Nanobody mutants against the flagellar protein FlgN from Pantoea

Target, FlgN: MSDTRERVKILLLDIKQDTQRYDGLTALLQQQREAMIAGNADALQQINAALLPLYQQLNDAALRRSDILQALKLASDSQGITQLLRYLPVPLAQQVESWWRTLEINARECQQLNARNGVLLTMQQETLESLTGAPSRTFVYSR

Starting nanobody (VHH): EVQLVESGGGVVQPGGSLRLSCVASRIAISSLVIAWYRQTPGNQRDWLATILTKGAINYADSVKGRFTVSRDNAKNTVYLQMNSLRPEDTALYYCRDLVYPYWGQGTLVTVSS

Backbone model:
């Protein structure tokens, strides 16, 4: 019982924090495109360094979310969030639903920005290899 | 609604091979940063490999040399080719876009003698 309540608190905090993380990611991806167009290598290096921890935080939060939904015997997709809302007081459920809708919109925007910047991400990987003489590291959370 | 679906799991003998598929819908696979994970009962999900939008691939040390990721844009699919399979490779395998907020159902691989 207390374990379930604590799991739900972690999940809701993660959802709230993820809406902010996606906002930051969107802004960084837009700045990334602008730096690529301008040929500003220093800005690009700084932006890429800021992107990596955001991707790691989003991935960790998505893993925690899936684990919590599974522990609550809820679906791990959008149905699971909808099912969860039925167990929350209405004011809190409305707030969480608002955060979740914003999160989904922002996630789709980030996917589109990543696709637009995809060639440029490959070029950054090759640039890091030529600067260090080692294989480039994108999403270096497992190394 | 569901963007990625894992498939191709099954039962295979040790030393065998299996190819998993990660099929995208409603979005081009080439626009995604796809990572493969696996999970055994009672354990956390382990990262295996990531393919970037333009095709650069990174592998976890535990699977390097045995597992290979490839992508077929015409079929909108990322593959995980698993060779020299061992009983410890028995797991539920997932693919995921790193900015996507959801996990799929996964596909079960069982390696048994």
């Amino acid at each position: 019982m207390s374990d379930t309540r604590e799991r739900v608190k972690i999940l809701l905090l993660d959802i709230k924090q993820d809406t902010q993380r996606y906002d930051g990611l969107t802004a960084l991806l837009q700045q990334q495109r602008e730096a690529m167009i301008a040929g500003n290598a220093d800005a690009l290096q700084q932006i890429n360094a800021a992107l990596l921890p955001l991707y790691q935080q989003l991935n960790d939060a998505a893993l925690r979310r899936s684990d919590i939904l599974q522990a609550l015997k809820l679906a791990s997709d959008s149905q699971g969030i909808t099912q969860l809302l039925r167990y929350l007081p209405v004011p809190l459920a409305q707030q969480v639903e608002s955060w979740w809708r914003t999160l989904e919109i922002n996630a789709r925007e980030c996917q589109q920005l990543n696709a637009r910047n995809g060639v440029l991400l490959t070029m950054q990987q090759e640039t890091l290899e030529s600067l260090t003489g080692a294989p480039s590291r994108t999403f270096v959370y497992s190394r | 609604e569901v963007q990625l679906v894992e498939s191709g799991g099954g039962v295979v003998q040790p030393g065998g091979s299996l190819r998993l598929s990660c099929v995208a819908s409603r979005i081009a696979i080439s626009s995604l940063v796809i990572a493969w994970y696996r999970q055994t009962p009672g354990n956390q999900r382990d990262w295996l490999a990531t393919i970037l939008t333009k095709g650069a691939i990174n592998y976890a040390d535990s699977v390097k040399g045995r597992f290979t990721v490839s992508r077929d844009n015409a079929k909108n699919t990322v593959y995980l080719q698993m060779n020299s399979l061992r009983p410890e490779d028995t797991a539920l395998y997932y693919c995921r876009d790193l900015v996507y907020p959801y996990w799929g159902q996964g596909t079960l691989v069982t390696v048994s003698s």

The site was largely helical. The binder's CDR3 loop hydrogen-bonded to target Tyr22, Asn59, Arg65, Glu104 and Gln111, while CDR1 lay against target Gln111 and Ala115, CDR2 reached target Phe139, and the framework covered target Ala62 and Leu63. Numbering is sequential along each chain. All structures and binding outcomes here were computed, and none was measured.

Mutant 1. Status of leucine in place of Val99, glycine in place of Tyr100 and leucine in place of Pro101, all in CDR3: predicted affinity improved over the starting design. The pose shifted, and Gly100 made a backbone hydrogen bond to target Tyr22, which the tyrosine had only grazed. Leu99 lay against target Tyr55, Gln111 and Asn114, and Leu101 extended the proline's contact with target Leu103 to Tyr22, Trp100, Glu104 and Ala107. This mutant became the parent, the base for further edits.

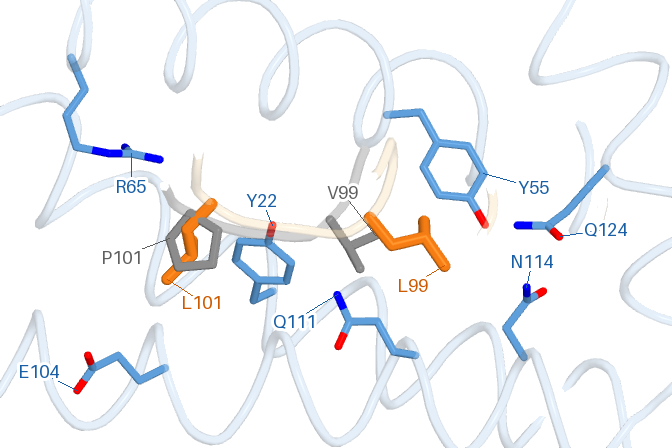
Leucines in place of Val99 and Pro101 near target Tyr22, Tyr55 and Arg65, with old side chains gray, new ones orange and target residues blue. The close-ups each come from a single predicted structure, whose polar contacts are dashed; the description keeps to bonds found in a majority of the models.

Mutant 2. With glycine in place of Leu52 and threonine in place of Ile57, both in CDR2, the mutant was predicted to bind far more weakly than the parent. No reliable pose emerged. Binder Leu52 had brushed target Leu121 and Phe139, while Ile57 had paired backbones with target Val140 and rested on Ser142. Both edits removed hydrophobic bulk that may have supported the loop.

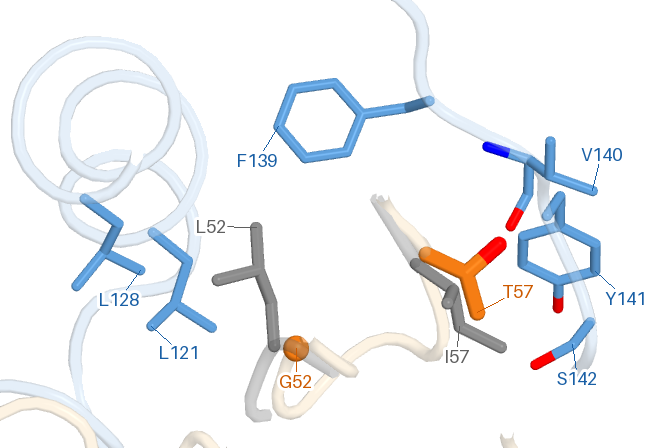
Glycine in place of Leu52 and threonine in place of Ile57, overlaid on the parent's pose near target Phe139 and Val140.

Mutant 3. The modelled outcome of alanine in place of Lys54 (CDR2) and tyrosine in place of Gly100 was a loss of engagement. Lys54's packing against target Gly118 gave way to glancing contacts, and Gly100's bond to target Tyr22 disappeared. The binder moved, gaining contacts with target Tyr55, Gln56 and Ala115 but losing the hydrogen bonds from Asp97 to target Gln111 and from Leu99 to target Tyr22. The new packing apparently did not compensate.

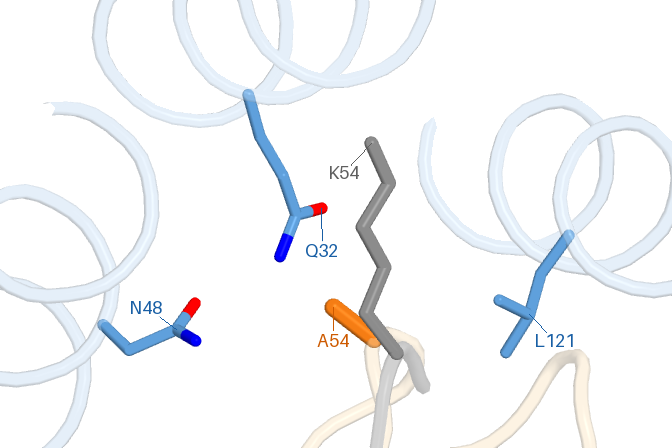
Alanine in place of Lys54, with the parent overlaid on the new pose, near target Gln32, Asn48 and Leu121.

Mutant 4. Lysine in place of Thr53 (CDR2), with alanine in place of Lys54, appeared inconsequential for predicted binding. Thr53 had lacked a stable contact, whereas Lys53 lay against target Ala115 and Gly118, and Ala54 met target Leu121. Alanine's acceptance here suggested that the tyrosine had been mutant 3's main liability. The parent was kept.

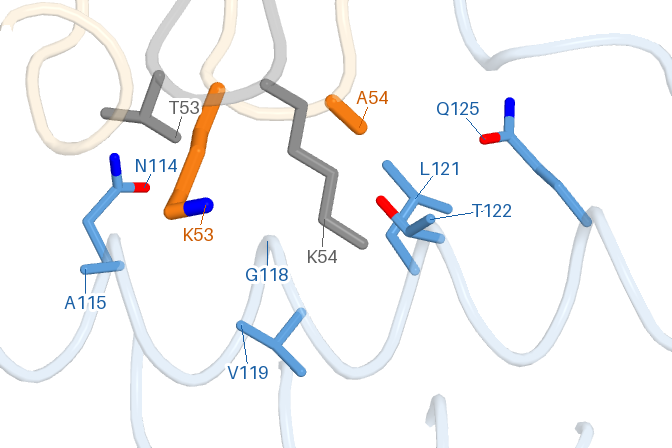
Lysine in place of Thr53 and alanine in place of Lys54, near target Ala115, Gly118 and Leu121.

Mutant 5. In silico, leucine in place of Ser31 (CDR1) and isoleucine in place of Arg96 (CDR3) lowered affinity sharply. The binder could not be placed with confidence. Ser31 had only skimmed target Gln111 and Ala115, but Arg96 had donated a hydrogen bond to target Asn59. An isoleucine side chain cannot do that, which may have contributed.

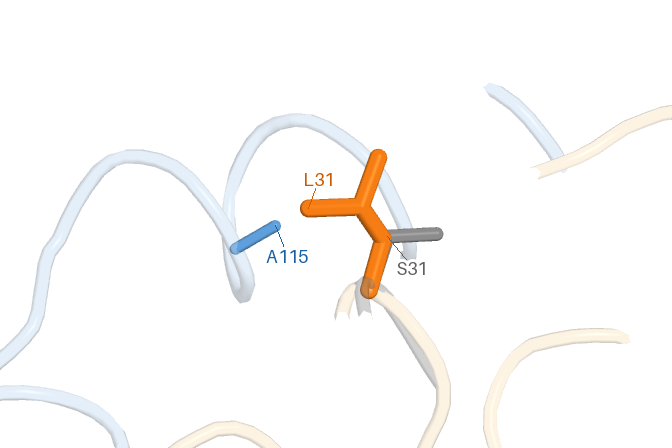
Leucine in place of Ser31, overlaid on the parent's pose beside target Ala115.

Mutant 6. With valine in place of Leu99 and proline in place of Leu101, the binder was predicted to hold the target about as firmly as the parent. The backbone bonds to target Tyr22 and Arg65 survived, although proline covered less surface. This mutant differed from the starting design only by Gly100, pointing to glycine as the main source of mutant 1's gain. The parent kept its leucines.

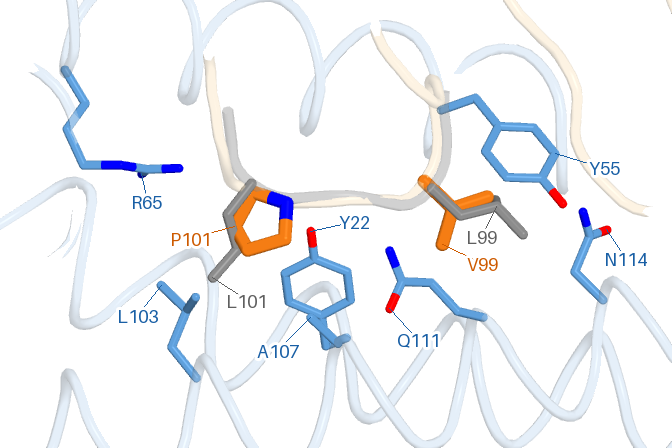
Valine in place of Leu99 and proline in place of Leu101, near target Tyr22, Tyr55 and Arg65.

Mutant 7. Status of phenylalanine in place of Leu52, valine in place of Leu99 and proline in place of Leu101: predicted affinity fell far below the parent's. There was no dependable pose. Only the phenylalanine separated this from mutant 6, so it accounted for the loss in this background. Binder Leu52's light contact with target Leu121 and Phe139 did not explain such sensitivity.

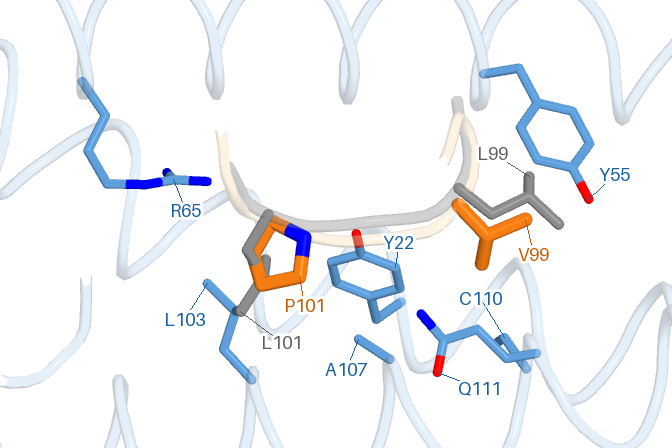
Valine in place of Leu99 and proline in place of Leu101, near target Tyr22, Leu103 and Cys110.

Mutant 8. With phenylalanine in place of Ser31 and lysine in place of Ala56 (CDR2), the mutant was expected to bind more weakly than the parent. Phe31 settled against target Ala115, and binder Leu52 gained contact with target Gln125. Lys56 traded alanine's faint contacts with target Phe139 and Val140 for one with Glu126, without forming a salt bridge. These contacts left the loss unexplained.

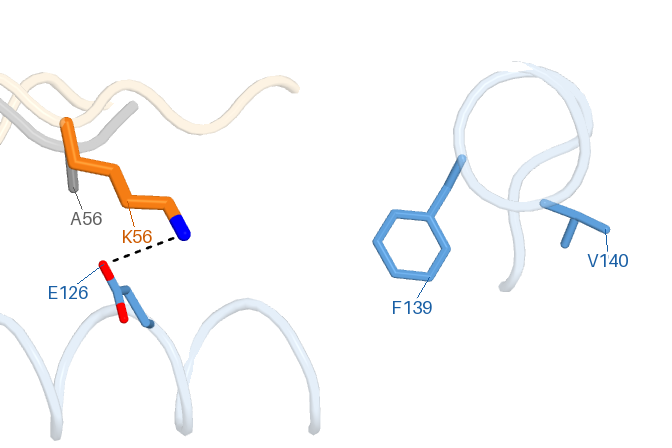
Lysine in place of Ala56, near target Glu126, Phe139 and Val140.

Mutant 9. The computed outcome of asparagine in place of Arg96 and isoleucine in place of Leu99 was a large loss of engagement. The pose was unresolved. Asparagine may have been too short to reach target Asn59, and isoleucine may have fitted poorly where leucine had met target Tyr55, Gln111 and Asn114. Branching near the backbone was an unlikely cause by itself, since valine had been tolerated.

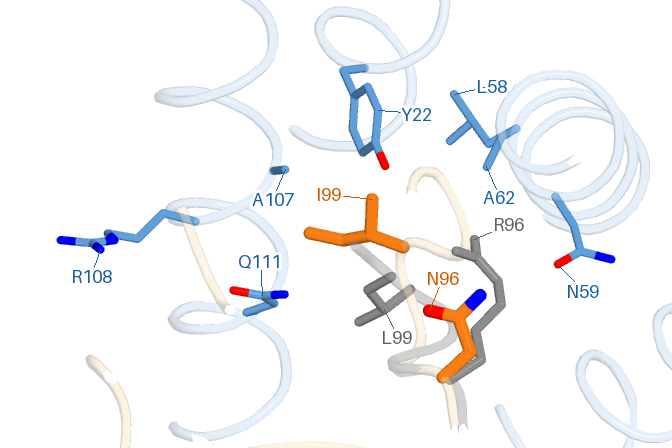
Asparagine in place of Arg96 and isoleucine in place of Leu99, overlaid on the parent's pose near target Tyr22 and Asn59.

Mutant 10. Isoleucine in place of Val33 (CDR1), with glycine in place of Thr53, appeared to matter little for predicted binding. Val33 had grazed target Asn114, and in a shifted pose the larger Ile33 leaned on the ring of target Tyr55. Neither residue at binder position 53 made a lasting contact. The edits were not carried forward.

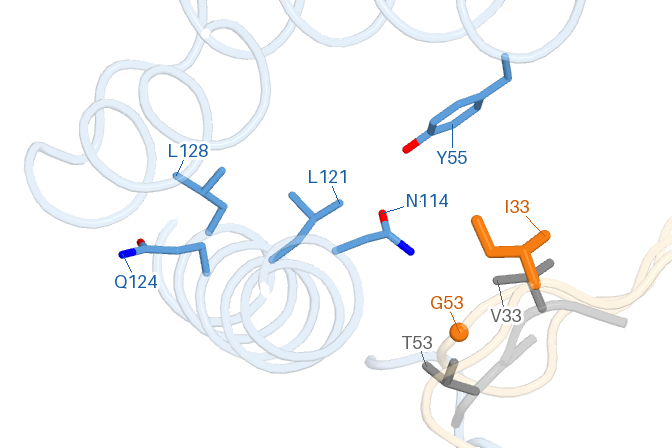
Isoleucine in place of Val33 and glycine in place of Thr53, near target Tyr55 and Asn114.

Mutant 11. In silico, phenylalanine in place of Val33 and tyrosine in place of Leu98 (CDR3) lowered affinity greatly. No convincing complex formed. Val33 had made only slight contact with target Asn114, and Leu98 no consistent contact at all, so there had been little to lose directly. The two rings may instead have crowded the loops or the interface.

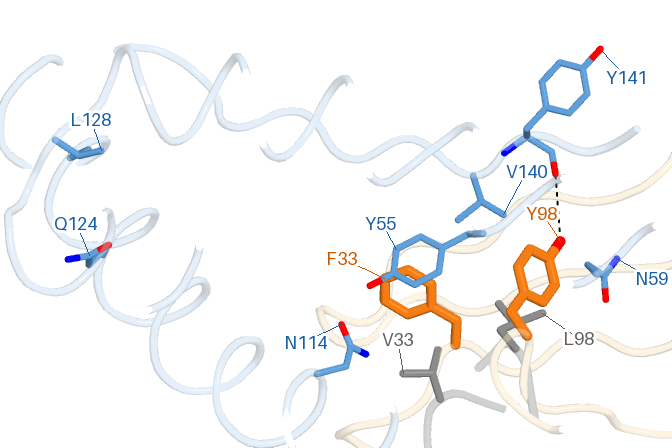
Phenylalanine in place of Val33 and tyrosine in place of Leu98, near target Tyr55, Asn59 and Asn114.

Mutant 12. With lysine in place of Arg96 and isoleucine in place of Leu98, the binder was predicted to hold the target more firmly. Lys96, another long, positively charged donor, preserved the hydrogen bond to target Asn59, and Ile98 came into light contact with target Tyr55 and Asn59. The fit may have been closer, though neither edit could be credited alone. This mutant became the parent.

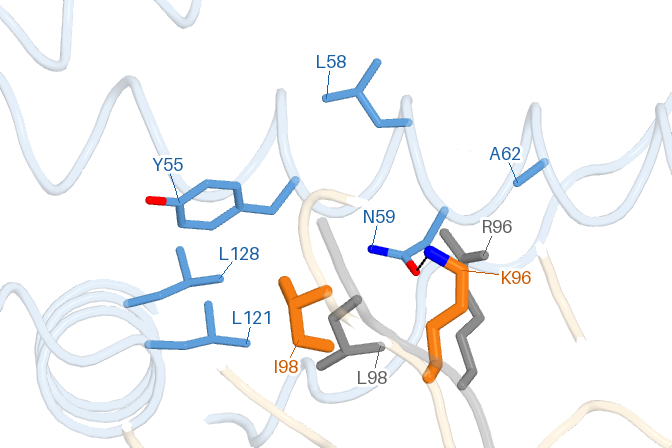
Lysine in place of Arg96 and isoleucine in place of Leu98, near target Tyr55 and Asn59.

Mutant 13. Status of leucine in place of Ile98 and proline in place of Leu101: predicted affinity was greatly diminished versus the parent. The binder's placement became uncertain. Ile98 had brushed target Tyr55 and Asn59, and Leu101 had covered the patch around target Trp100 and Leu103. Both replacements had been tolerated together in mutant 6, so their effect probably depended on binder positions 96 and 99.

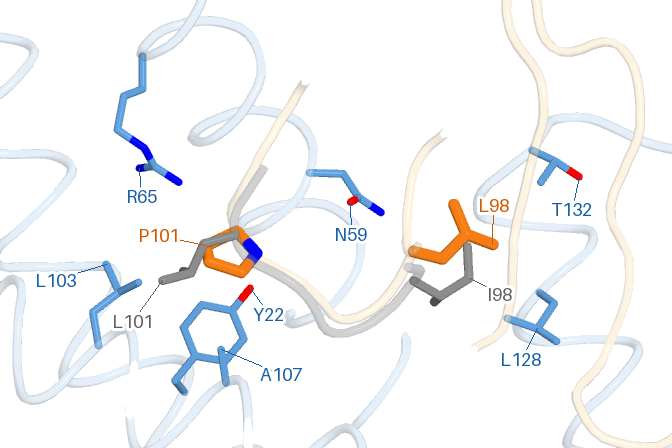
Leucine in place of Ile98 and proline in place of Leu101, near target Asn59, Arg65 and Leu103.

Mutant 14. With asparagine in place of Val33 and lysine in place of Thr53, the mutant was predicted to bind much more weakly than the parent. It had no trustworthy pose. In the parent, Val33 had skimmed target Asn114 and Thr53 had rested on target Ala115. Since mutant 4 had tolerated Lys53, suspicion fell on putting a polar amide at the hydrophobic position 33.

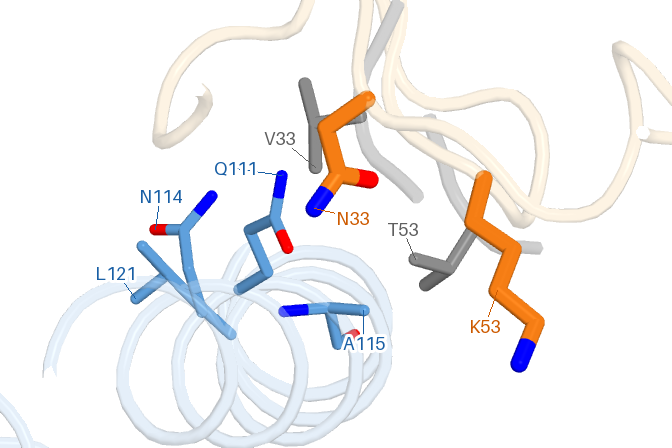
Asparagine in place of Val33 and lysine in place of Thr53, near target Asn114 and Ala115.

Mutant 15. The modelled outcome of alanine in place of Leu32 (CDR1) and lysine in place of Thr53 was a large improvement in engagement. Lys53 exchanged threonine's packing against target Ala115 for hydrogen bonds to target Gln32 and Asn114, polar partners suited to its amino group. Binder position 32 moved its faint contact from target Gln111 to Asn114. As the pose shifted, Glu1 formed a salt bridge with target Arg108, Val2 met target Gln111, and Ser31 made a backbone bond to target Asn114. Lys96 lost its bond to target Asn59, Leu101 its bond to target Arg65, and Tyr102 its packing against target Asp77. Lys53 had brought no gain with earlier partners, so the smaller Ala32 may have allowed this reseating. This mutant became the parent.

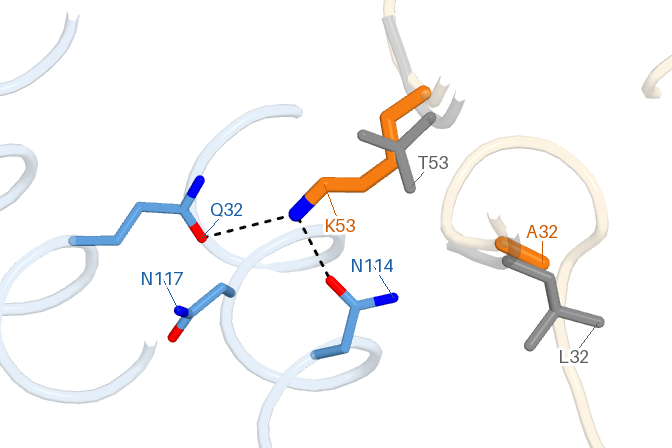
Alanine in place of Leu32 and lysine in place of Thr53, with the preceding parent overlaid on the new pose, near target Gln32 and Asn114.

Mutant 16. Asparagine in place of Leu99, with lysine in place of Gly100, appeared severely detrimental to predicted binding. No pose could be trusted. Leu99 had nestled among target Leu25, Tyr55, Cys110, Gln111 and Asn114, a partly hydrophobic surface probably ill suited to asparagine. Lysine also added bulk and charge where glycine had just reached target Tyr22 and Gln111.

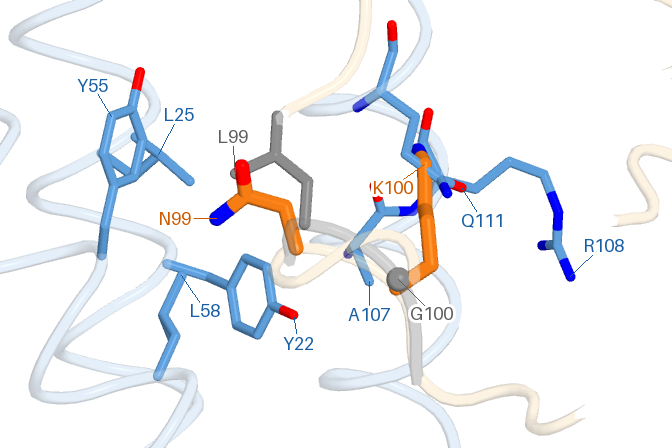
Asparagine in place of Leu99 and lysine in place of Gly100, overlaid on the parent's pose near target Tyr22, Leu25 and Tyr55.

Mutant 17. In silico, arginine in place of Lys96 and phenylalanine in place of Gly100 lowered affinity. Arg96, like the lysine, made only marginal contact around target Ala62. Phe100 pressed against target Gln111 and Tyr102 gained target Ser78 and Trp100, but Val2 lost target Gln111 and Gln44 lost its hydrogen bond to target Asp67. As in mutant 3, a ring at binder position 100 may have unsettled contacts elsewhere.

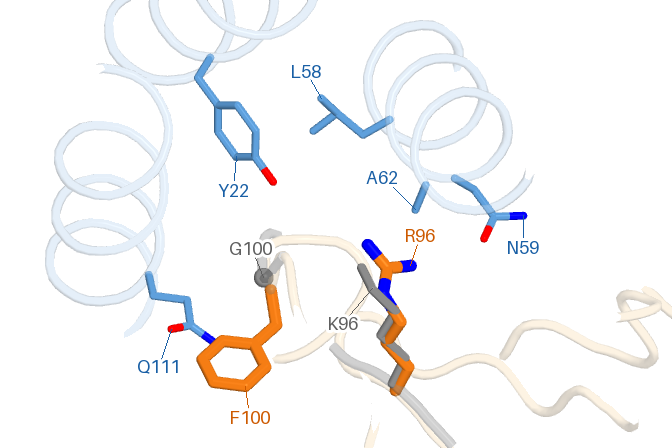
Arginine in place of Lys96 and phenylalanine in place of Gly100, near target Asn59, Ala62 and Gln111.

Mutant 18. With glutamine in place of Ser31 and threonine in place of Leu101, the binder was expected to hold the target far less firmly. It found no well-defined pose. Glutamine may have disturbed Ser31's backbone bond to target Asn114, and the small, polar threonine was probably a poor substitute against target Tyr22, Trp100, Leu103 and Ala107.

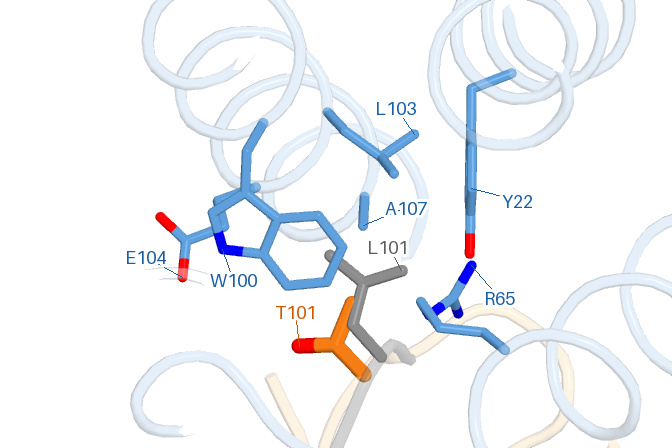
Threonine in place of Leu101, overlaid on the parent's pose near target Tyr22, Trp100 and Leu103.

The best design was mutant 15, predicted to bind far better than the starting nanobody. It carried Ala32, Lys53, Lys96, Ile98, Leu99, Gly100 and Leu101, accumulated from mutants 1, 12 and 15, and its interface was modelled with confidence.

Final sequence: EVQLVESGGGVVQPGGSLRLSCVASRIAISSAVIAWYRQTPGNQRDWLATILKKGAINYADSVKGRFTVSRDNAKNTVYLQMNSLRPEDTALYYCKDILGLYWGQGTLVTVSS

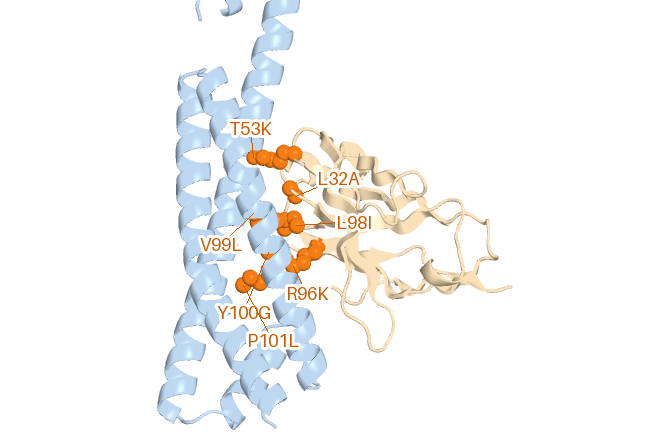
The final complex, with the target pale blue, the binder pale orange and side chains that differ from the start as orange spheres.

Against FlgN, the predictions favored a CDR3 with aliphatic side chains around a glycine at position 100. Ile98 lay against target Tyr55, Leu99 met target Leu25, Tyr55 and Cys110 with a backbone bond to Tyr22, and Leu101 covered the patch around target Trp100. Polar contacts surrounded this core: Asp97 to target Gln111, Tyr102 to target Glu104, Ser31 to target Asn114, and Lys53, paired with a small Ala32, to target Gln32 and Asn114. The framework added Glu1 at target Arg108, and Tyr37, Gln39, Gln44, Arg45 and Trp103 along the target helix from Asn59 to Gln70.

The predictions also favored valine or isoleucine at binder position 33, leucine at 52, and lysine or arginine at 96. The clearest things to avoid were phenylalanine at 52 and tyrosine at 100. Larger residues at 31, phenylalanine or asparagine at 33, shorter ones at 96, tyrosine at 98, other bulky ones at 100 and polar ones at 99 or 101 also accompanied predicted losses, though always alongside another edit.